The target is the bacterial ribonuclease VapC.

Target sequence: MIGLDTNVLVRYFAQDDAKQSAKATALIESLTDAQPGYLSHVVLIELVWVLQRCYDASREMVAETLERLLRTQGLVVQEAEQVWQALRVYRQGGDFADCLIARAAMAAGCDEVVTFDKGAGKAGMRLL

Starting minibinder sequence: MRRLSEEERRALRREKFRKALRVNILRLMLRNGEGGEGAREEVAAAEEEFRLAKEYLAAVEAQ

All structures and binding outcomes described here are computational predictions, and none comes from an assay.

## Mutant 1

With F17T, A20W, L21M and R27T in place, the binder is predicted to fall far short of the starting design, which remains the incumbent. In that design, F17 lies against target A14, L51, Y55, A57 and M61, and L21 against target F13, M61 and T65. Binder A20 meets target A14, while R27 pairs with target E29. The mutant cannot be placed reliably, so lost nonpolar contact, crowding by tryptophan and a missing charge are all only possible causes.

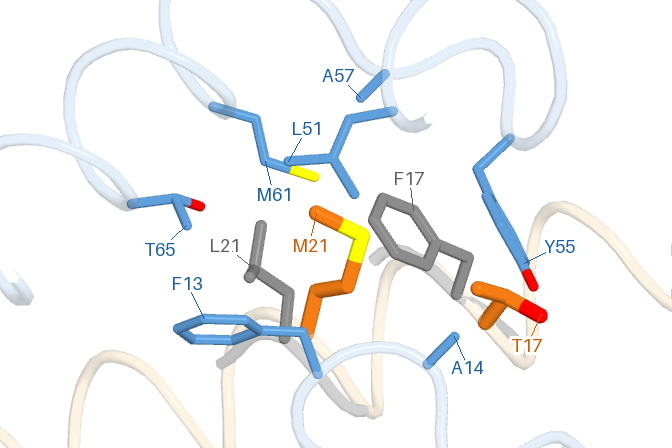
L21M and F17T near target F13, L51, Y55 and M61, with old side chains gray, new ones orange and target residues blue. These views use one predicted model apiece and draw its polar contacts as dashes; some don't hold up in repeat predictions, and the text doesn't count them.

## Mutant 2

Owing to R18E and N32D, the modelled complex strengthens, and this mutant becomes the incumbent. Both mutations lie in the binder's first helix. Where R18 simply rested on target M61, E18 also hydrogen-bonds to the side chain and backbone of target S58, suitable donors for a carboxylate. D32 gives up the asparagine's bond to the target R71 backbone but engages target Q73 through its own backbone as well. Neither mutation can be credited separately.

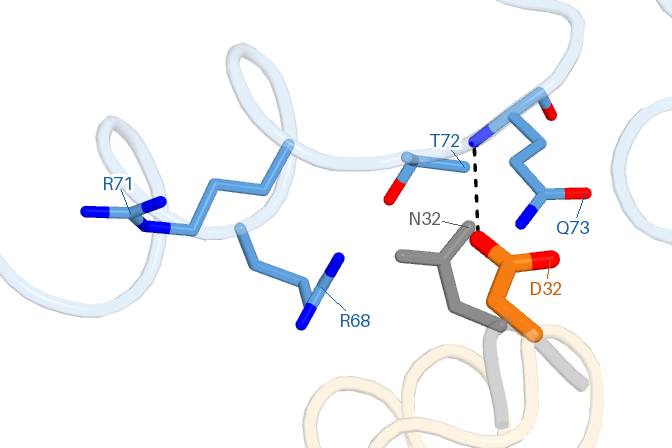
N32D beside target R68, R71, T72 and Q73.

## Mutant 3

In the R22K, I25K mutant, predicted binding is diminished. Binder R22 only grazes target M61 and E64, and lysine there finds no lasting partner. I25 lies against target E64 and R68, whereas K25 keeps only the arginine, a plausibly unfavorable meeting of like charges. Binder E18 also loses its bonds to target S58, and a new salt bridge from R10 to target D56 evidently does not compensate.

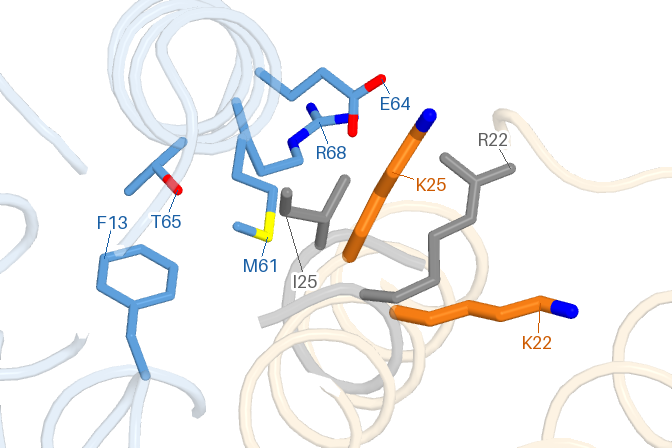
I25K and R22K near target M61, E64, T65 and R68.

## Mutant 4

The variant carrying E18R, I25L, E34D and E49L is evaluated as strongly detrimental to predicted binding. Restoring R18 trades the bonds to target S58 for one to the target Y55 backbone. L25 adds contact with target F13 and T65, D34 preserves the salt bridge to target R68, and position 49 stays off the interface. Binder R31 releases target E29. The lost polar contacts may matter more than the leucine's wider reach.

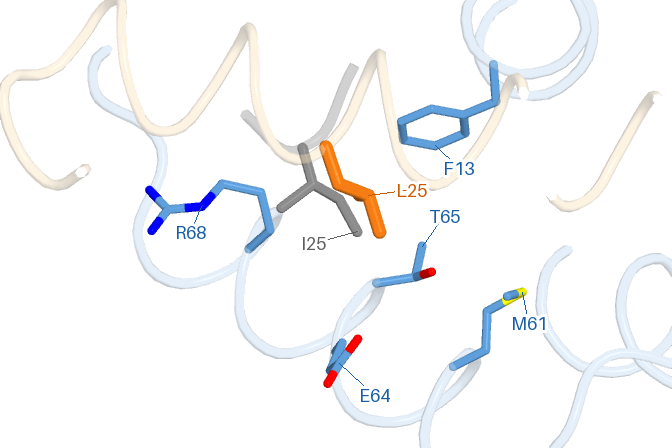
I25L among target F13, M61, E64, T65 and R68.

## Mutant 5

For the E18R, L21Y, R40P variant, the computed verdict is an impaired binder. Y21 keeps the leucine's partners, target F13 and M61, and adds hydrogen bonds that reach target E64 and T65. R18, however, holds nothing steadily. P40 makes no lasting contact either, although proline could disturb the binder's second helix. A richer set of bonds at one position does not guarantee a better design.

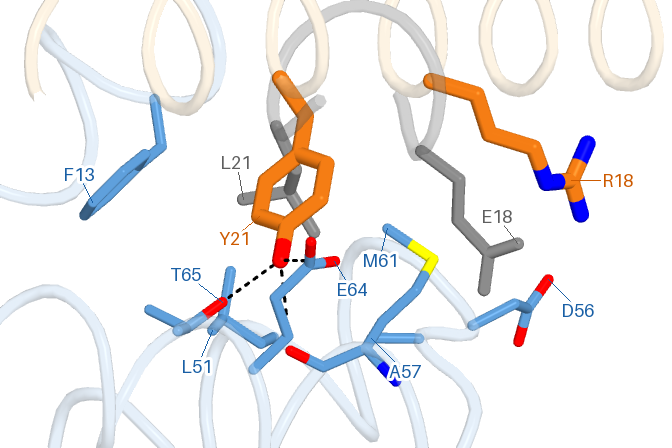
L21Y and E18R near target F13, A57, M61, E64 and T65.

## Mutant 6

Were the binder to take on F17W, L21Y and L28V, the expected result would be a large loss of binding. Despite its size, W17 retains target A14 and Y55 but loses L51 and A57. The shorter V28 keeps target T72 while withdrawing from Y12 and R68. Binder Y21 again reaches target E64 and T65, but E18 parts from target S58. A poorer nonpolar fit along the helix is a reasonable inference.

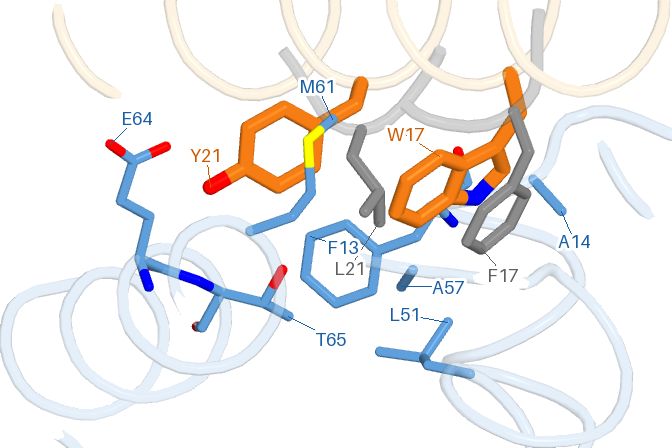
F17W and L21Y near target F13, A14, L51, M61 and E64.

## Mutant 7

With R14K, N24S, I25Y and L28W in place, the binder is predicted to underperform the incumbent by a wide margin. In the incumbent, R14 pairs with target D56, and N24 bonds to the target Y12 backbone while lying against target Y12 and F13. Binder I25 and L28 both touch target R68. Large rings at these last positions may crowd the interface, but no dependable arrangement emerges to show it.

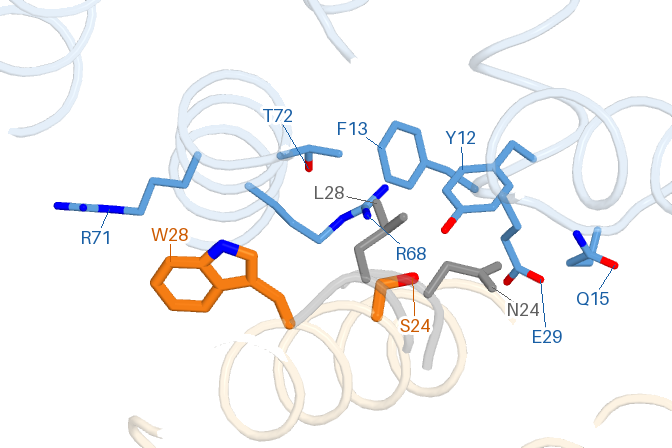
L28W and N24S near target Y12, F13, R68 and T72.

## Mutant 8

Owing to F17Y, E34D and F50W, the predicted complex strengthens, and all three pass into a new incumbent. Y17 keeps target A14 and Y55 and exchanges target L51 and A57 for the polar D16, a setting that may suit its hydroxyl. In the binder's loop, D34 still pairs with target R68, and on the second helix W50 still covers target Q15. Nearby, L21 gains target L51 and a backbone hydrogen bond with target F13, although R27 loses its salt bridge. The benefit may partly reflect this reseating of the helix.

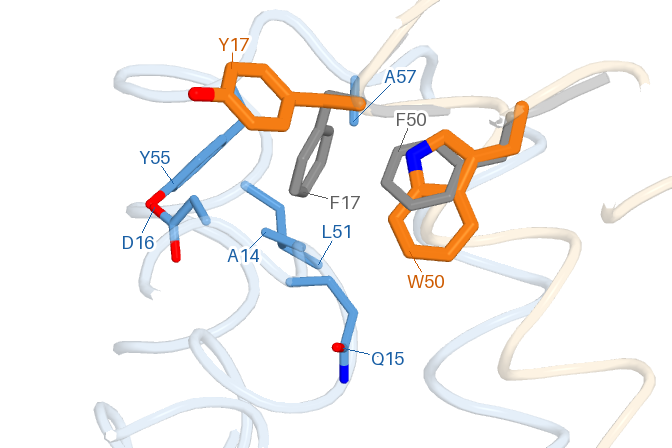
F17Y and F50W beside target A14, Q15, D16 and Y55.

## Mutant 9

In the L21Q, R22S, D32A mutant, computed binding is greatly diminished. The incumbent's L21 sits among target F13, L51 and M61, nonpolar surroundings that offer a glutamine little in return for shedding water. Alanine removes the carboxylate that D32 presents to target Q73, whereas R22 has little contact to lose. Positions 21 and 32 are thus the likelier causes, though the mutant's placement is too uncertain to confirm this.

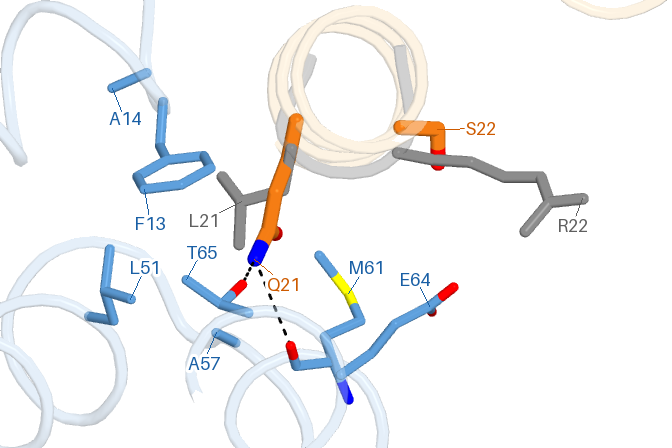
L21Q and R22S near target F13, L51, M61 and E64.

## Mutant 10

The combination of L21R, N24D and M29Q proves severely detrimental in the prediction. Arginine brings a charge to the site lined by target F13, L51 and M61. Aspartate lacks the amide donor with which N24 probably binds the target Y12 backbone, and glutamine replaces the methionine lying along target R68. Each change is plausibly costly, but there is no trustworthy bound structure with which to tell them apart.

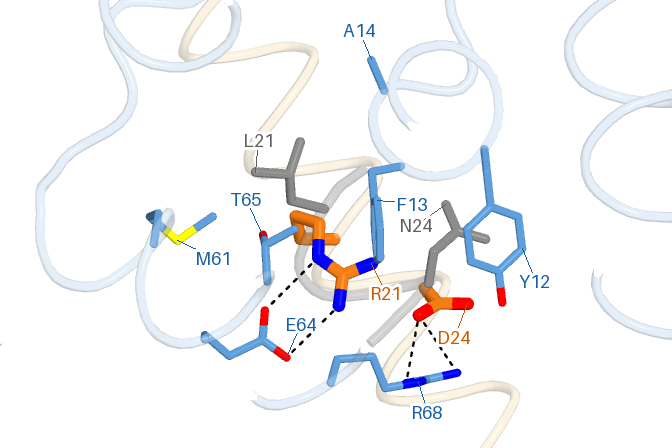
L21R and N24D near target Y12, F13, M61 and T65.

## Mutant 11

For the A20S, L21I, R22L, N24Q variant, the computed verdict is an improved binder, and it becomes the incumbent. S20 stays against target A14 and adds hydrogen bonds to the backbone of target F13 and A14, as a small hydroxyl side chain is well placed to do. I21 keeps target F13 and M61 but loses L51, and L22 merely brushes target M61. Q24 gives up the bond to the target Y12 backbone while extending its contact to target Q15. Binder R27 regains target E29. The serine is an attractive explanation, but its effect is not isolated.

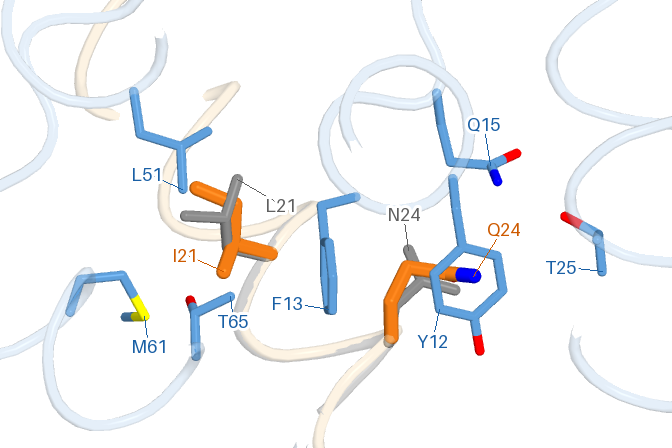
L21I and N24Q among target Y12, F13, Q15, L51 and M61.

## Mutant 12

Were the binder to adopt S20L, L28Q, D32L and D34K, a large loss of binding would be expected. The incumbent surrounds target R68 with nonpolar L28 and salt bridges from D32 and D34. This mutant removes both acids, introduces a like charge and makes position 28 polar, while L20 replaces the hydroxyl beside target A14 with bulk. These mismatches are inferred from the incumbent, since the mutant finds no convincing position.

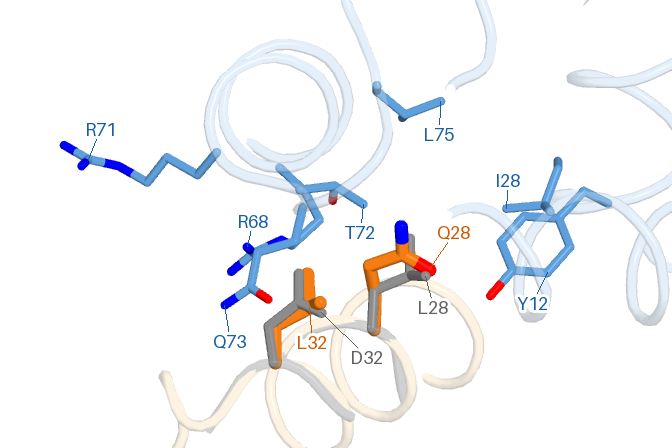
L28Q and D32L, overlaid on the incumbent's pose, near target Y12, R68, T72 and Q73.

## Mutant 13

With I21V, R27K, R31P and D32L in place, the modelled binder falls far behind the incumbent. R31 had hydrogen-bonded to the backbone of target I28, E29, L31 and Q73. Proline cannot donate such bonds and may distort the helix. L32 still touches target Q73 without bonding to it, and neither L32 nor D34 forms a salt bridge to target R68. K27 releases target E29, and V21 loses the backbone bond to target F13. The damage appears to lie mainly in these polar attachments.

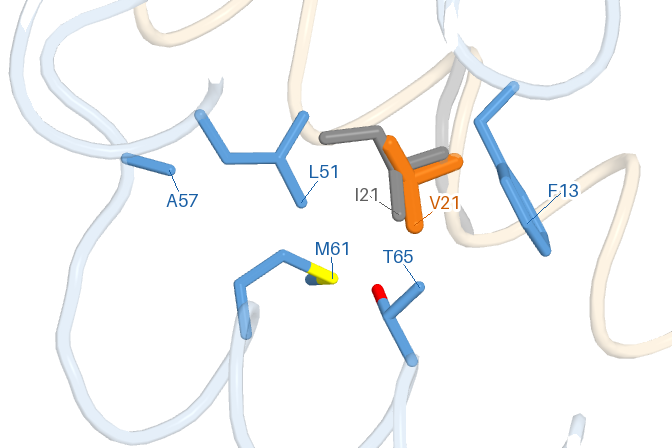
I21V among target F13, L51, A57, M61 and T65.

## Mutant 14

Owing to E18R, L22Q and Q24E, the computed complex weakens. R18 shifts toward target Y55 and D56, abandoning the glutamate's bonds to target S58. Q22 remains marginal. E24 keeps the glutamine's neighbors and even hydrogen-bonds to target Y12, while binder R27 loses its pairing with target E29. As in mutants 4 and 5, giving up E18 accompanies a setback, though never as the sole change.

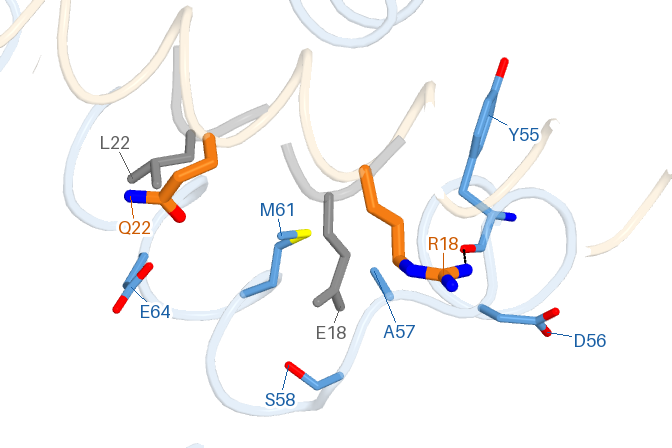
E18R and L22Q near target Y55, D56, S58 and M61.

## Mutant 15

In the Q24T, I25Q mutant, predicted binding is reduced. The shorter T24 no longer reaches target Q15, although its backbone bonds to target Y12. Q25 stays against target E64 and R68 and replaces nonpolar contact with target T65 by a hydrogen bond. Farther off, the unchanged E18 loses target A57 and S58, which suggests that these local exchanges disturb how the helix sits.

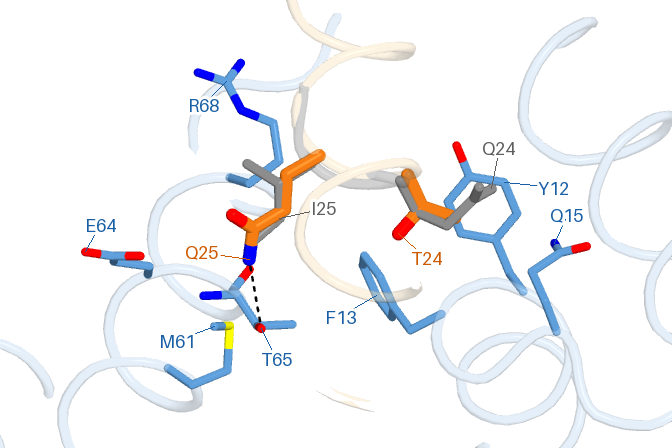
I25Q and Q24T near target Y12, Q15, E64, T65 and R68.

## Mutant 16

The variant with E18S, R27Y, R31N and W50S is judged strongly detrimental to modelled binding. It alters several attachments at once: E18 to target S58, R27 to target E29, R31 to the target backbone and W50 to target Q15. The serines and asparagine are probably too short to stand in, and tyrosine cannot form a salt bridge. No reliable binding mode is found, so the blame cannot be divided.

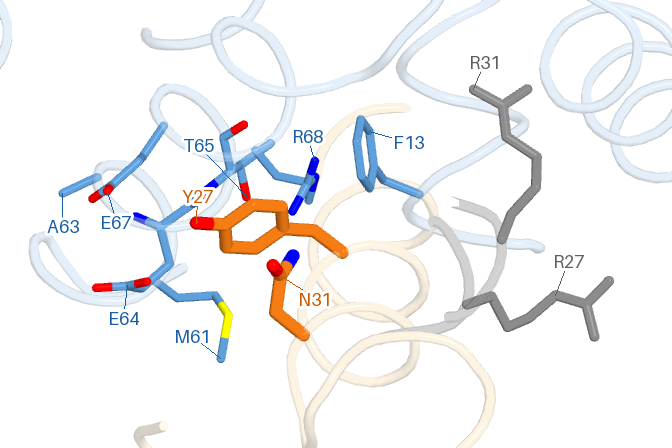
R31N and R27Y, overlaid on the incumbent's pose, with target F13, M61, E64 and R68.

## Mutant 17

For the Y17F, E18R, S20A, Q24P variant, the prediction is an impaired binder. F17 recovers target L51 and A57, but R18 loses target S58, and A20 only skims target F13 and A14. P24 stays against target Y12 and F13 while losing Q15, and may strain the helix. Binder I21 also loses its backbone bond to target F13. The added nonpolar contact apparently fails to repay these losses.

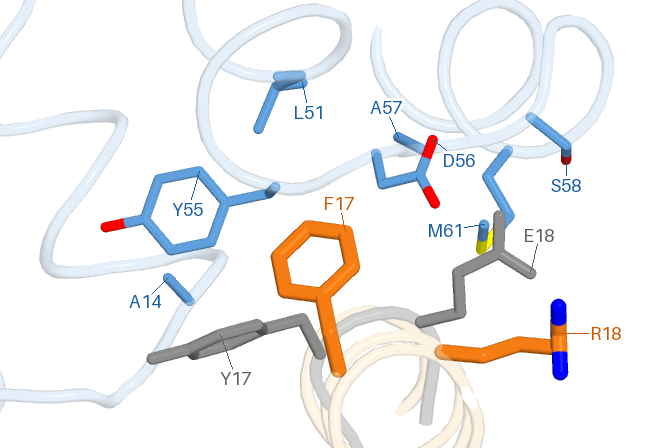
Y17F and E18R near target A14, L51, Y55, S58 and M61.

## Mutant 18

Were the binder to take on I25A, R27Y and D32G, predicted binding would drop steeply. A25 keeps target R68 but falls short of E64 and T65. Y27 exchanges the salt bridge to target E29 for a glancing touch on target Y12. G32, with no side chain and little tendency to form a helix, lets go of target R68 and Q73. All three positions lose contact, so each may contribute.

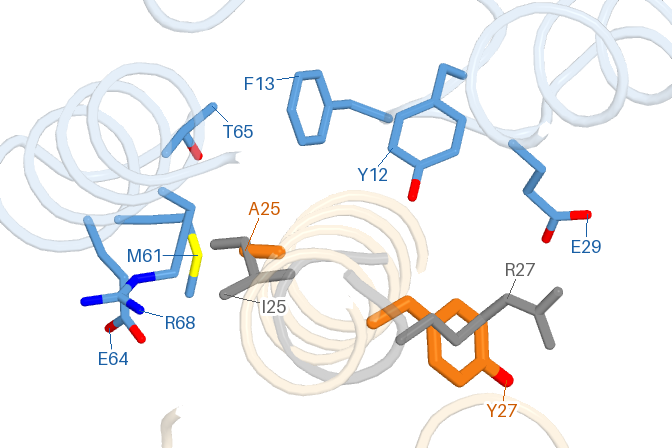
I25A and R27Y near target Y12, E29, E64, T65 and R68.

## What the predictions favor

The best design is mutant 11, which also inherits the mutations of mutants 2 and 8. It is predicted to bind far better than the starting design.

Final sequence: MRRLSEEERRALRREKYEKSILVQILRLMLRDGDGGEGAREEVAAAEEEWRLAKEYLAAVEAQ

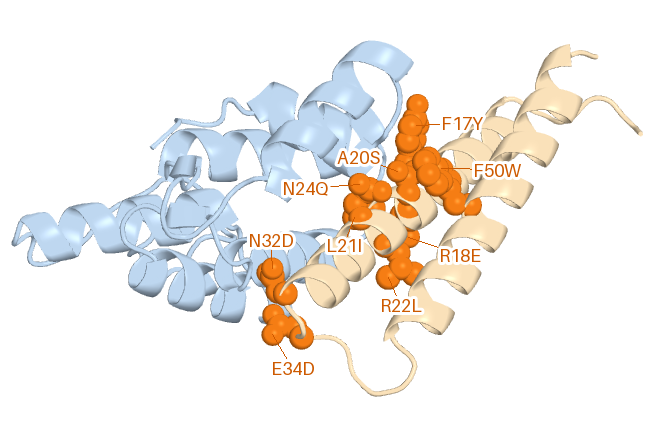
The final complex, with the target pale blue, the binder pale orange and side chains that differ from the start as orange spheres.

The predictions favor a first helix with a nonpolar center and polar attachments on either side. The center uses tyrosine or phenylalanine at 17 against target A14 and Y55, and isoleucine or leucine at 21 against target F13 and M61. Binder I25, L28 and M29 lie along target R68. A small residue at 20, serine in the best design, and a neutral amide at 24 fit the target stretch from Y12 to Q15, supported by an aromatic residue at 50 on the second helix.

On one side, the favored attachment is E18 bonded to target S58. On the other, it is R31 donating to the target backbone, with acids at 32 and 34 near target R68 and D32 also holding target Q73. The salt bridge from R27 to target E29 seems less essential, since one improved design lacks it, and position 22 contributes little contact.

Because every mutant combines changes, the warnings are inferences. The predictions disfavor polar, charged or aromatic replacements at 21 and 25, departures from leucine at 28, a return to arginine at 18, proline within the helices, and removal of the acids that face target R68.